Nanobody variants against a Bacillales FeS cluster biogenesis protein

The target was an FeS cluster biogenesis domain-containing protein from Bacillales: MFIVTTAAKMELQNRLNSTELKRYIRLQMRKSCFMKVKLTLEESIQPNDTEVTLDEMHFIIDQGECHYFNQKTLDFLPDTTGFKQFEII

The starting nanobody, numbered sequentially along its chain, was: EVQLVESGGGVVQPGRSLRLSCAASGFTISDYIHSWVRQAPGKGLEWIGDIYVNGQTDYNPSLKSLVTISRDDSTNTLYLQMNSLRAEDTAIYYCAKEDVDELLEYDLWGKGTLVTVSS

All structures and effects on binding described here were computed predictions, not measurements.

The first variant changed the binder's Glu98 to Asp in CDR3, where the glutamate formed a salt bridge with target Arg15. Predicted binding was weaker than in the starting design. The variant could not be placed reliably on the target, but aspartate, one carbon shorter, may have struggled to reach the arginine.

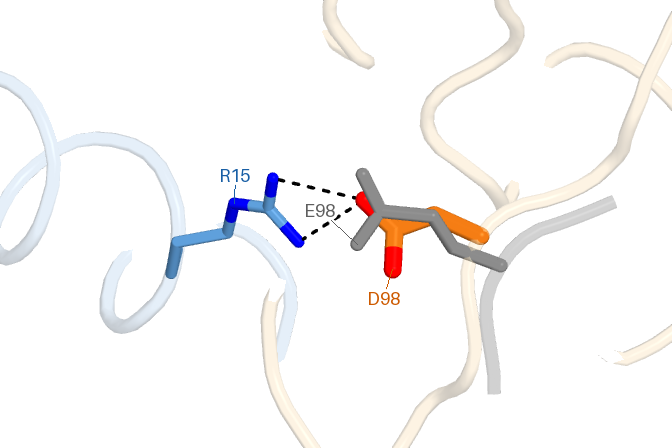
Glu98 to Asp beside target Arg15, with the old side chain gray, the new one orange and target residues blue. Throughout, dashed lines are the polar contacts of just the one model drawn; the discussion ignores those that don't recur across predictions.

In CDR2, Asp58 paired with target Lys84 while lying near the like-charged target Glu11. With Asp58 changed to Glu, the nanobody was predicted to perform worse than the starting design. No dependable pose emerged; the longer acid may have fitted poorly or felt more repulsion from Glu11.

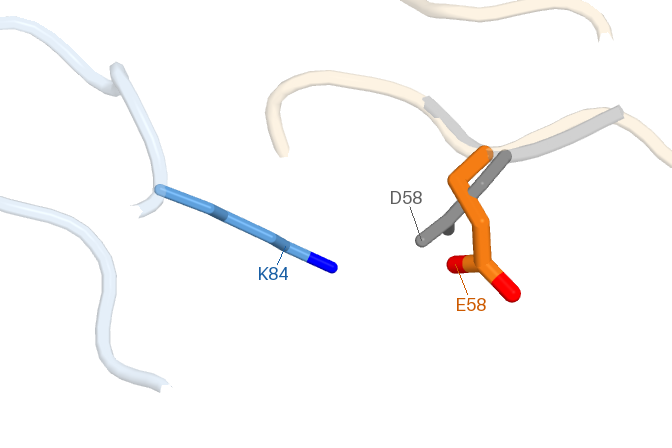
Asp58 to Glu, with target Lys84.

Ile33 to Met altered a CDR1 residue that rested against target Arg15. The change greatly weakened predicted affinity and left the binding geometry uncertain. Isoleucine branches close to the backbone, and probably offered the arginine a firmer surface than flexible methionine could.

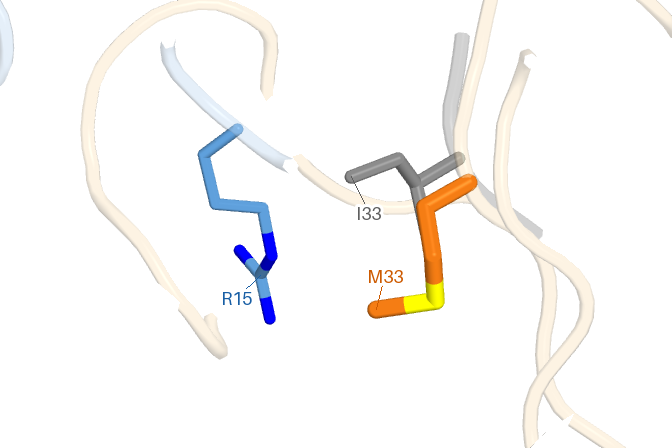
Ile33 to Met, with target Arg15.

Glu102 to Asp shortened a CDR3 side chain that lay against target Lys38. Computed binding fell sharply, with no trustworthy placement of the binder. Since the charge was preserved, the loss suggested that length mattered here.

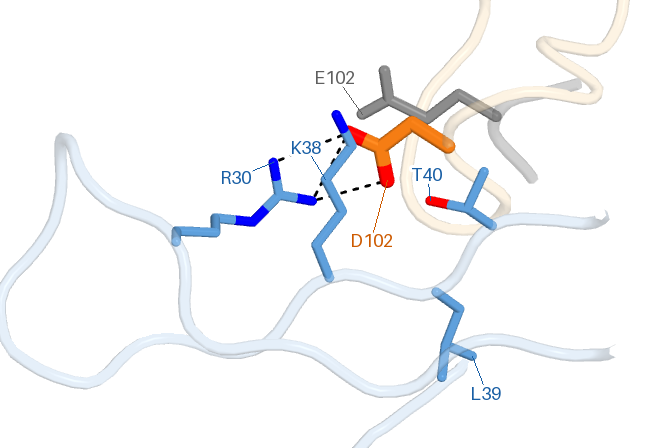
Glu102 to Asp among target Arg30, Lys38, Leu39 and Thr40.

Leu104 to His replaced a CDR3 residue that nestled against target Gln85 and Phe86. The modelled association was far weaker than at the start. The new contacts could not be established, but a flat, polar ring was plausibly a poor substitute for leucine beside phenylalanine.

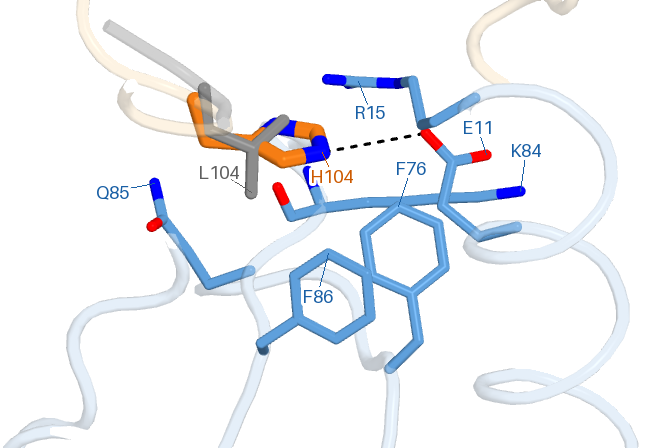
Leu104 to His among target Glu11, Arg15, Phe76, Lys84, Gln85 and Phe86.

Asp58 to Ala removed the CDR2 charge near target Lys84 and Glu11. This variant was predicted to perform on par with the starting design and was not kept. Alanine made no lasting target contact, so the salt bridge seemed dispensable, perhaps because repulsion from Glu11 had offset its benefit.

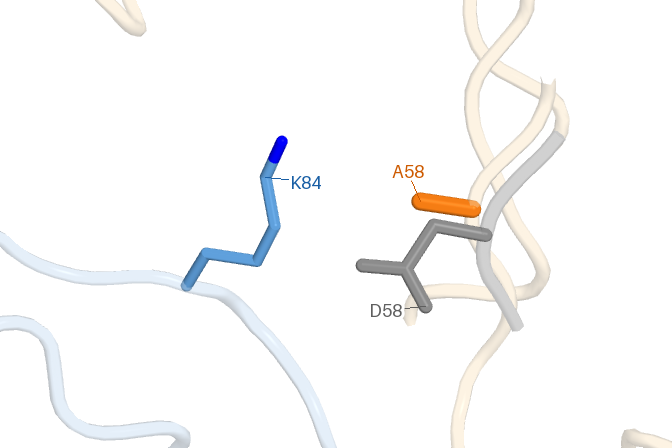
Asp58 to Ala, with target Lys84.

Glu98 to Gln exchanged the acid paired with target Arg15 for a neutral amide of similar size. Predicted affinity improved, and this variant became the working design. Gln98 hydrogen-bonded to Arg15, and binder Leu104 now also touched that arginine. Glutamine may have preserved the necessary reach while costing less to remove from water than a charged group.

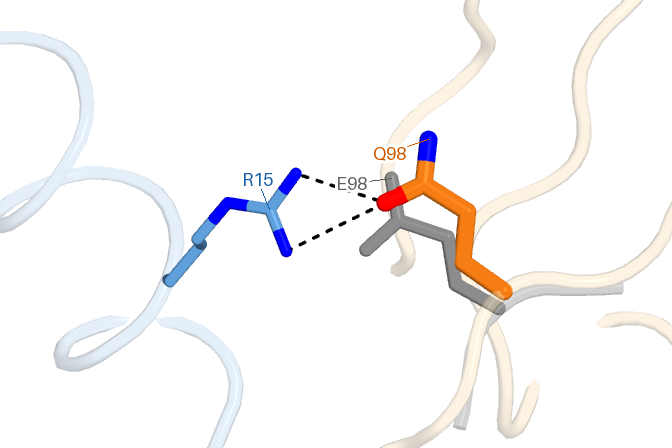
Glu98 to Gln, with target Arg15.

On that background, Ile33 to Leu moved the branch point of the CDR1 side chain supporting target Arg15. Computed binding went down relative to the working design. Leucine only grazed the arginine, suggesting, as methionine had, that this position depended on shape as well as hydrophobicity.

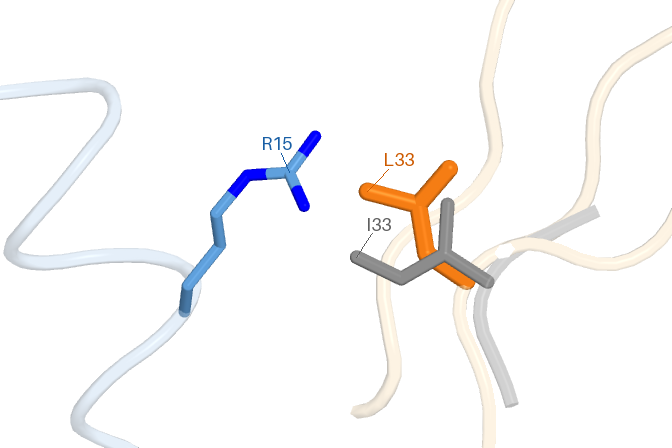
Ile33 to Leu, with target Arg15.

Leu103 to Arg changed a CDR3 residue that contacted target Arg15, Leu39, Leu41 and Phe86 and shared a backbone hydrogen bond with Leu39. Predicted binding was much weaker than in the working design, and no reliable complex was obtained. A long, positive side chain was probably ill suited to a largely hydrophobic patch already bordered by an arginine.

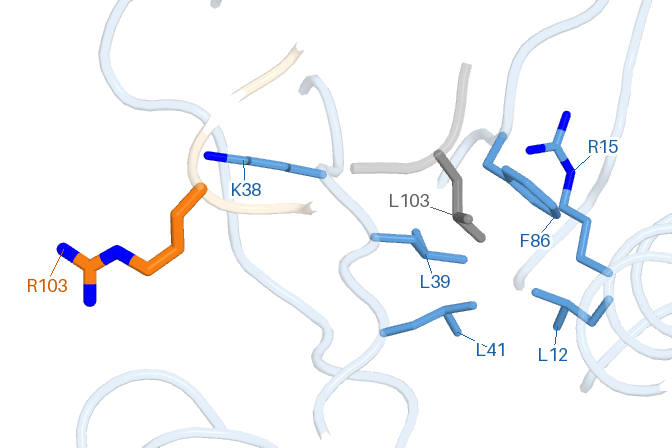
Leu103 to Arg, laid onto the earlier design's pose, among target Leu12, Arg15, Lys38, Leu39, Leu41 and Phe86.

Val100 to Ala trimmed a CDR3 residue that only brushed target Leu41. The variant was predicted to outperform the working design, and Ala100 was carried forward with Gln98. Contact with Leu41 remained marginal, while the salt bridge to target Arg30 passed from binder Glu105 to binder Glu102. The smaller residue may have let the loop settle differently, though its own contacts did not explain the gain.

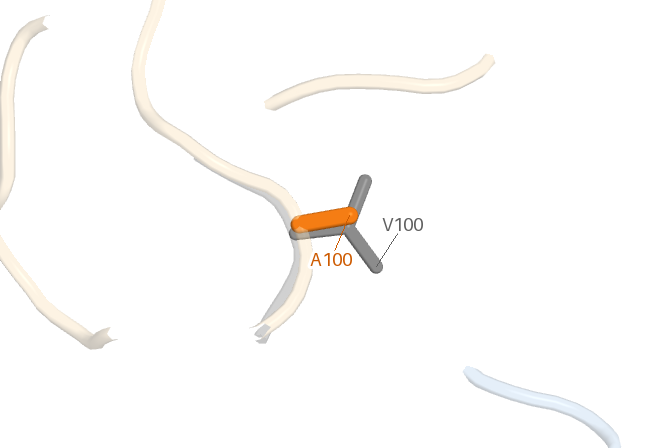
Val100 to Ala, with no target residue close enough to be drawn.

Next door in CDR3, Asp99 to His replaced a residue with no consistent target contact. Predicted affinity improved, and His99 joined the working design. The histidine had no steady partner on the target either, although target Arg30 switched back from binder Glu102 to Glu105. Since that bridge had now moved both ways in favorable variants, it offered no clear explanation; an indirect effect on loop shape or charge was possible.

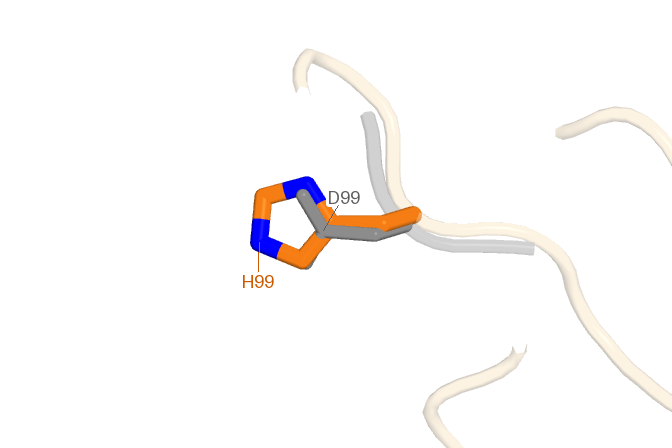
Asp99 to His, with no target residue near enough to be shown.

Gln98 to Glu restored the original acid in place of the amide that hydrogen-bonded to target Arg15. Computed binding dropped below that of the working design. The salt bridge returned, but binder Leu103 lost contact with target Phe86. In both backgrounds, then, glutamine went with fuller packing by a nearby leucine, which may have outweighed the charge pair.

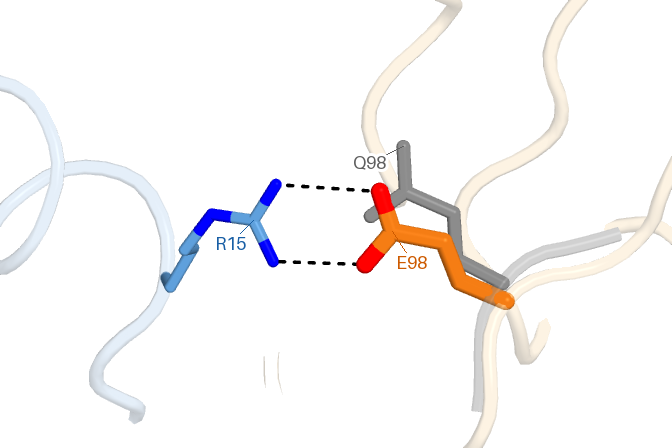
Gln98 to Glu, with target Arg15.

Asp101 to Tyr changed a CDR3 residue that leaned on target Lys22 and made a backbone hydrogen bond with target Leu41. Predicted binding was about as strong as in the working design, which kept Asp101. Tyrosine lay against target Arg23 and Leu41 and retained the hydrogen bond. The position was probably tolerant because that bond joined the two main chains and needed no particular side chain.

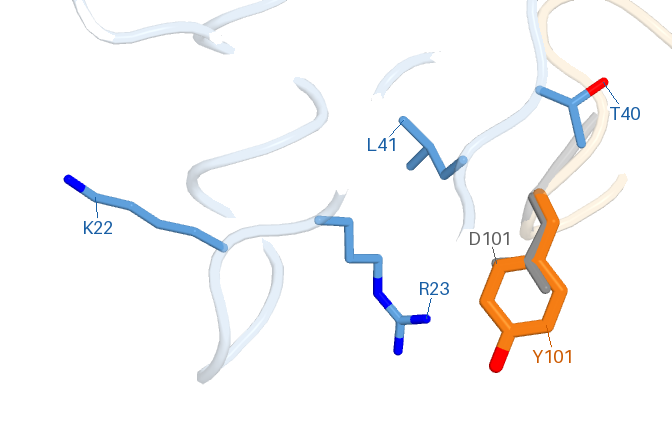
Asp101 to Tyr among target Lys22, Arg23, Thr40 and Leu41.

In CDR2, Tyr52 hydrogen-bonded to target Glu11 and packed against both it and target Asn14. With Tyr52 changed to His, the nanobody was predicted to perform far worse than the working design. Histidine scarcely reached either residue, and seemed too short to reproduce what tyrosine's ring and hydroxyl provided.

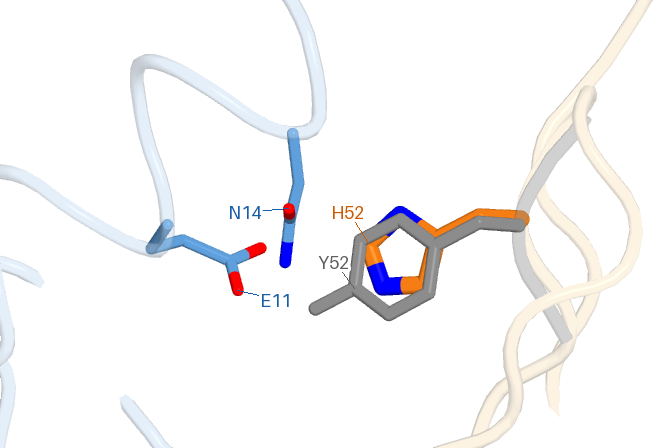
Tyr52 to His, with target Glu11 and Asn14.

Tyr106 to Thr replaced a CDR3 ring that sat against target Phe83 in the working design. The change severely weakened predicted affinity. Threonine held no steady contact with the target, and a new salt bridge between binder Asp101 and target Lys22 apparently could not make up for the missing aromatic packing.

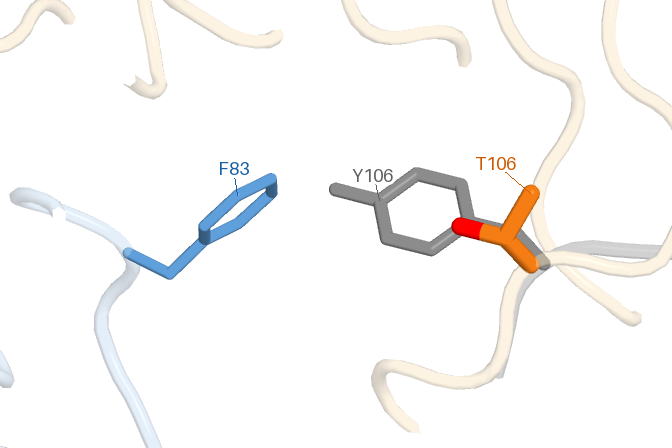
Tyr106 to Thr, with target Phe83.

Tyr52 to Gly removed the CDR2 side chain facing target Glu11 and Asn14. Computed binding fell far below that of the working design, and the pose became uncertain. Together with the histidine result, this suggested a need for tyrosine's full reach, though glycine may also have loosened the loop.

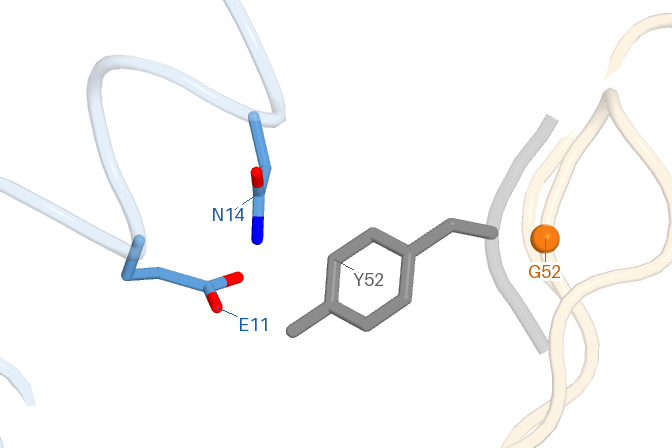
Tyr52 to Gly, with target Glu11 and Asn14.

Glu105 to Gly removed the CDR3 side chain that formed a salt bridge with target Arg30. The modelled association was far weaker than in the working design, with no well-defined binding arrangement. Either the lost charge pair or extra flexibility beside binder Leu103 and Leu104 could have been responsible.

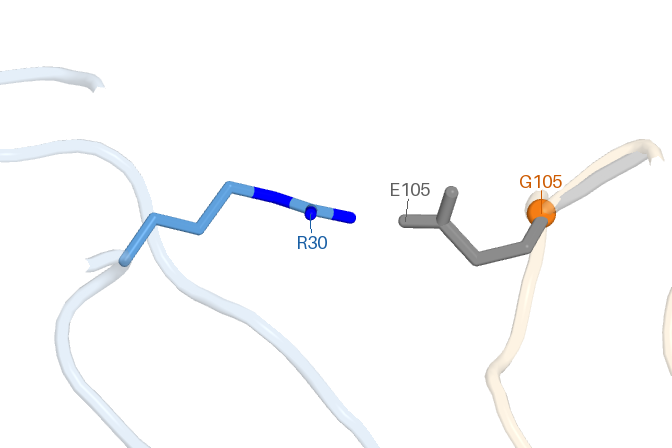
Glu105 to Gly, with target Arg30.

The best design overall combined Glu98 to Gln, Asp99 to His and Val100 to Ala. It was predicted to bind far better than the start, with moderate confidence in the modelled interface. Its sequence was: EVQLVESGGGVVQPGRSLRLSCAASGFTISDYIHSWVRQAPGKGLEWIGDIYVNGQTDYNPSLKSLVTISRDDSTNTLYLQMNSLRAEDTAIYYCAKQHADELLEYDLWGKGTLVTVSS

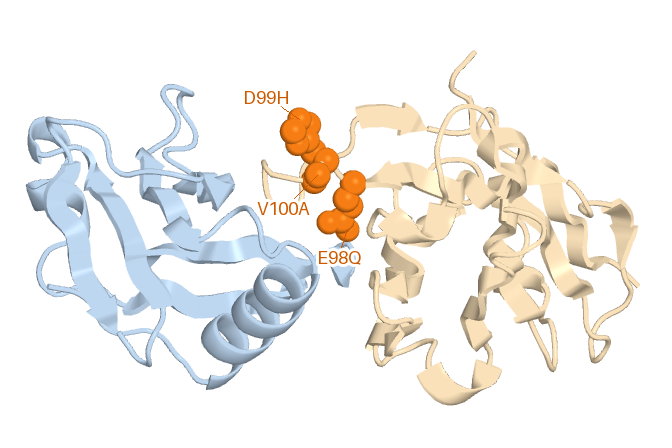
The whole final complex, with the target pale blue, the binder pale orange and the side chains that differ from the start as orange spheres.

Against this target, the predictions favored a hydrophobic center in the binder's CDR3: Leu103 against target Arg15, Leu39, Leu41 and Phe86, Leu104 against target Arg15, Phe76, Gln85 and Phe86, and aromatic Tyr106 against target Phe83. Framework Val37, Leu45 and Trp47 also contacted Phe83, though they were never varied. Target Arg15 was best served by beta-branched Ile33 and neutral Gln98, and target Glu11 and Asn14 by the ring and hydroxyl of Tyr52. Glutamates were favored at binder positions 102 and 105, facing target Lys38 and Arg30.

Binder positions 99 and 100 did better with histidine and alanine despite little direct contact, while 58 tolerated alanine and 101 tolerated tyrosine with its backbone bond intact. The predictions argued against polar or charged replacements for the two CDR3 leucines, smaller residues at 52 or 106, leucine or methionine at 33, an acid at 98, a longer acid at 58, a shorter one at 102, and glycine at 105.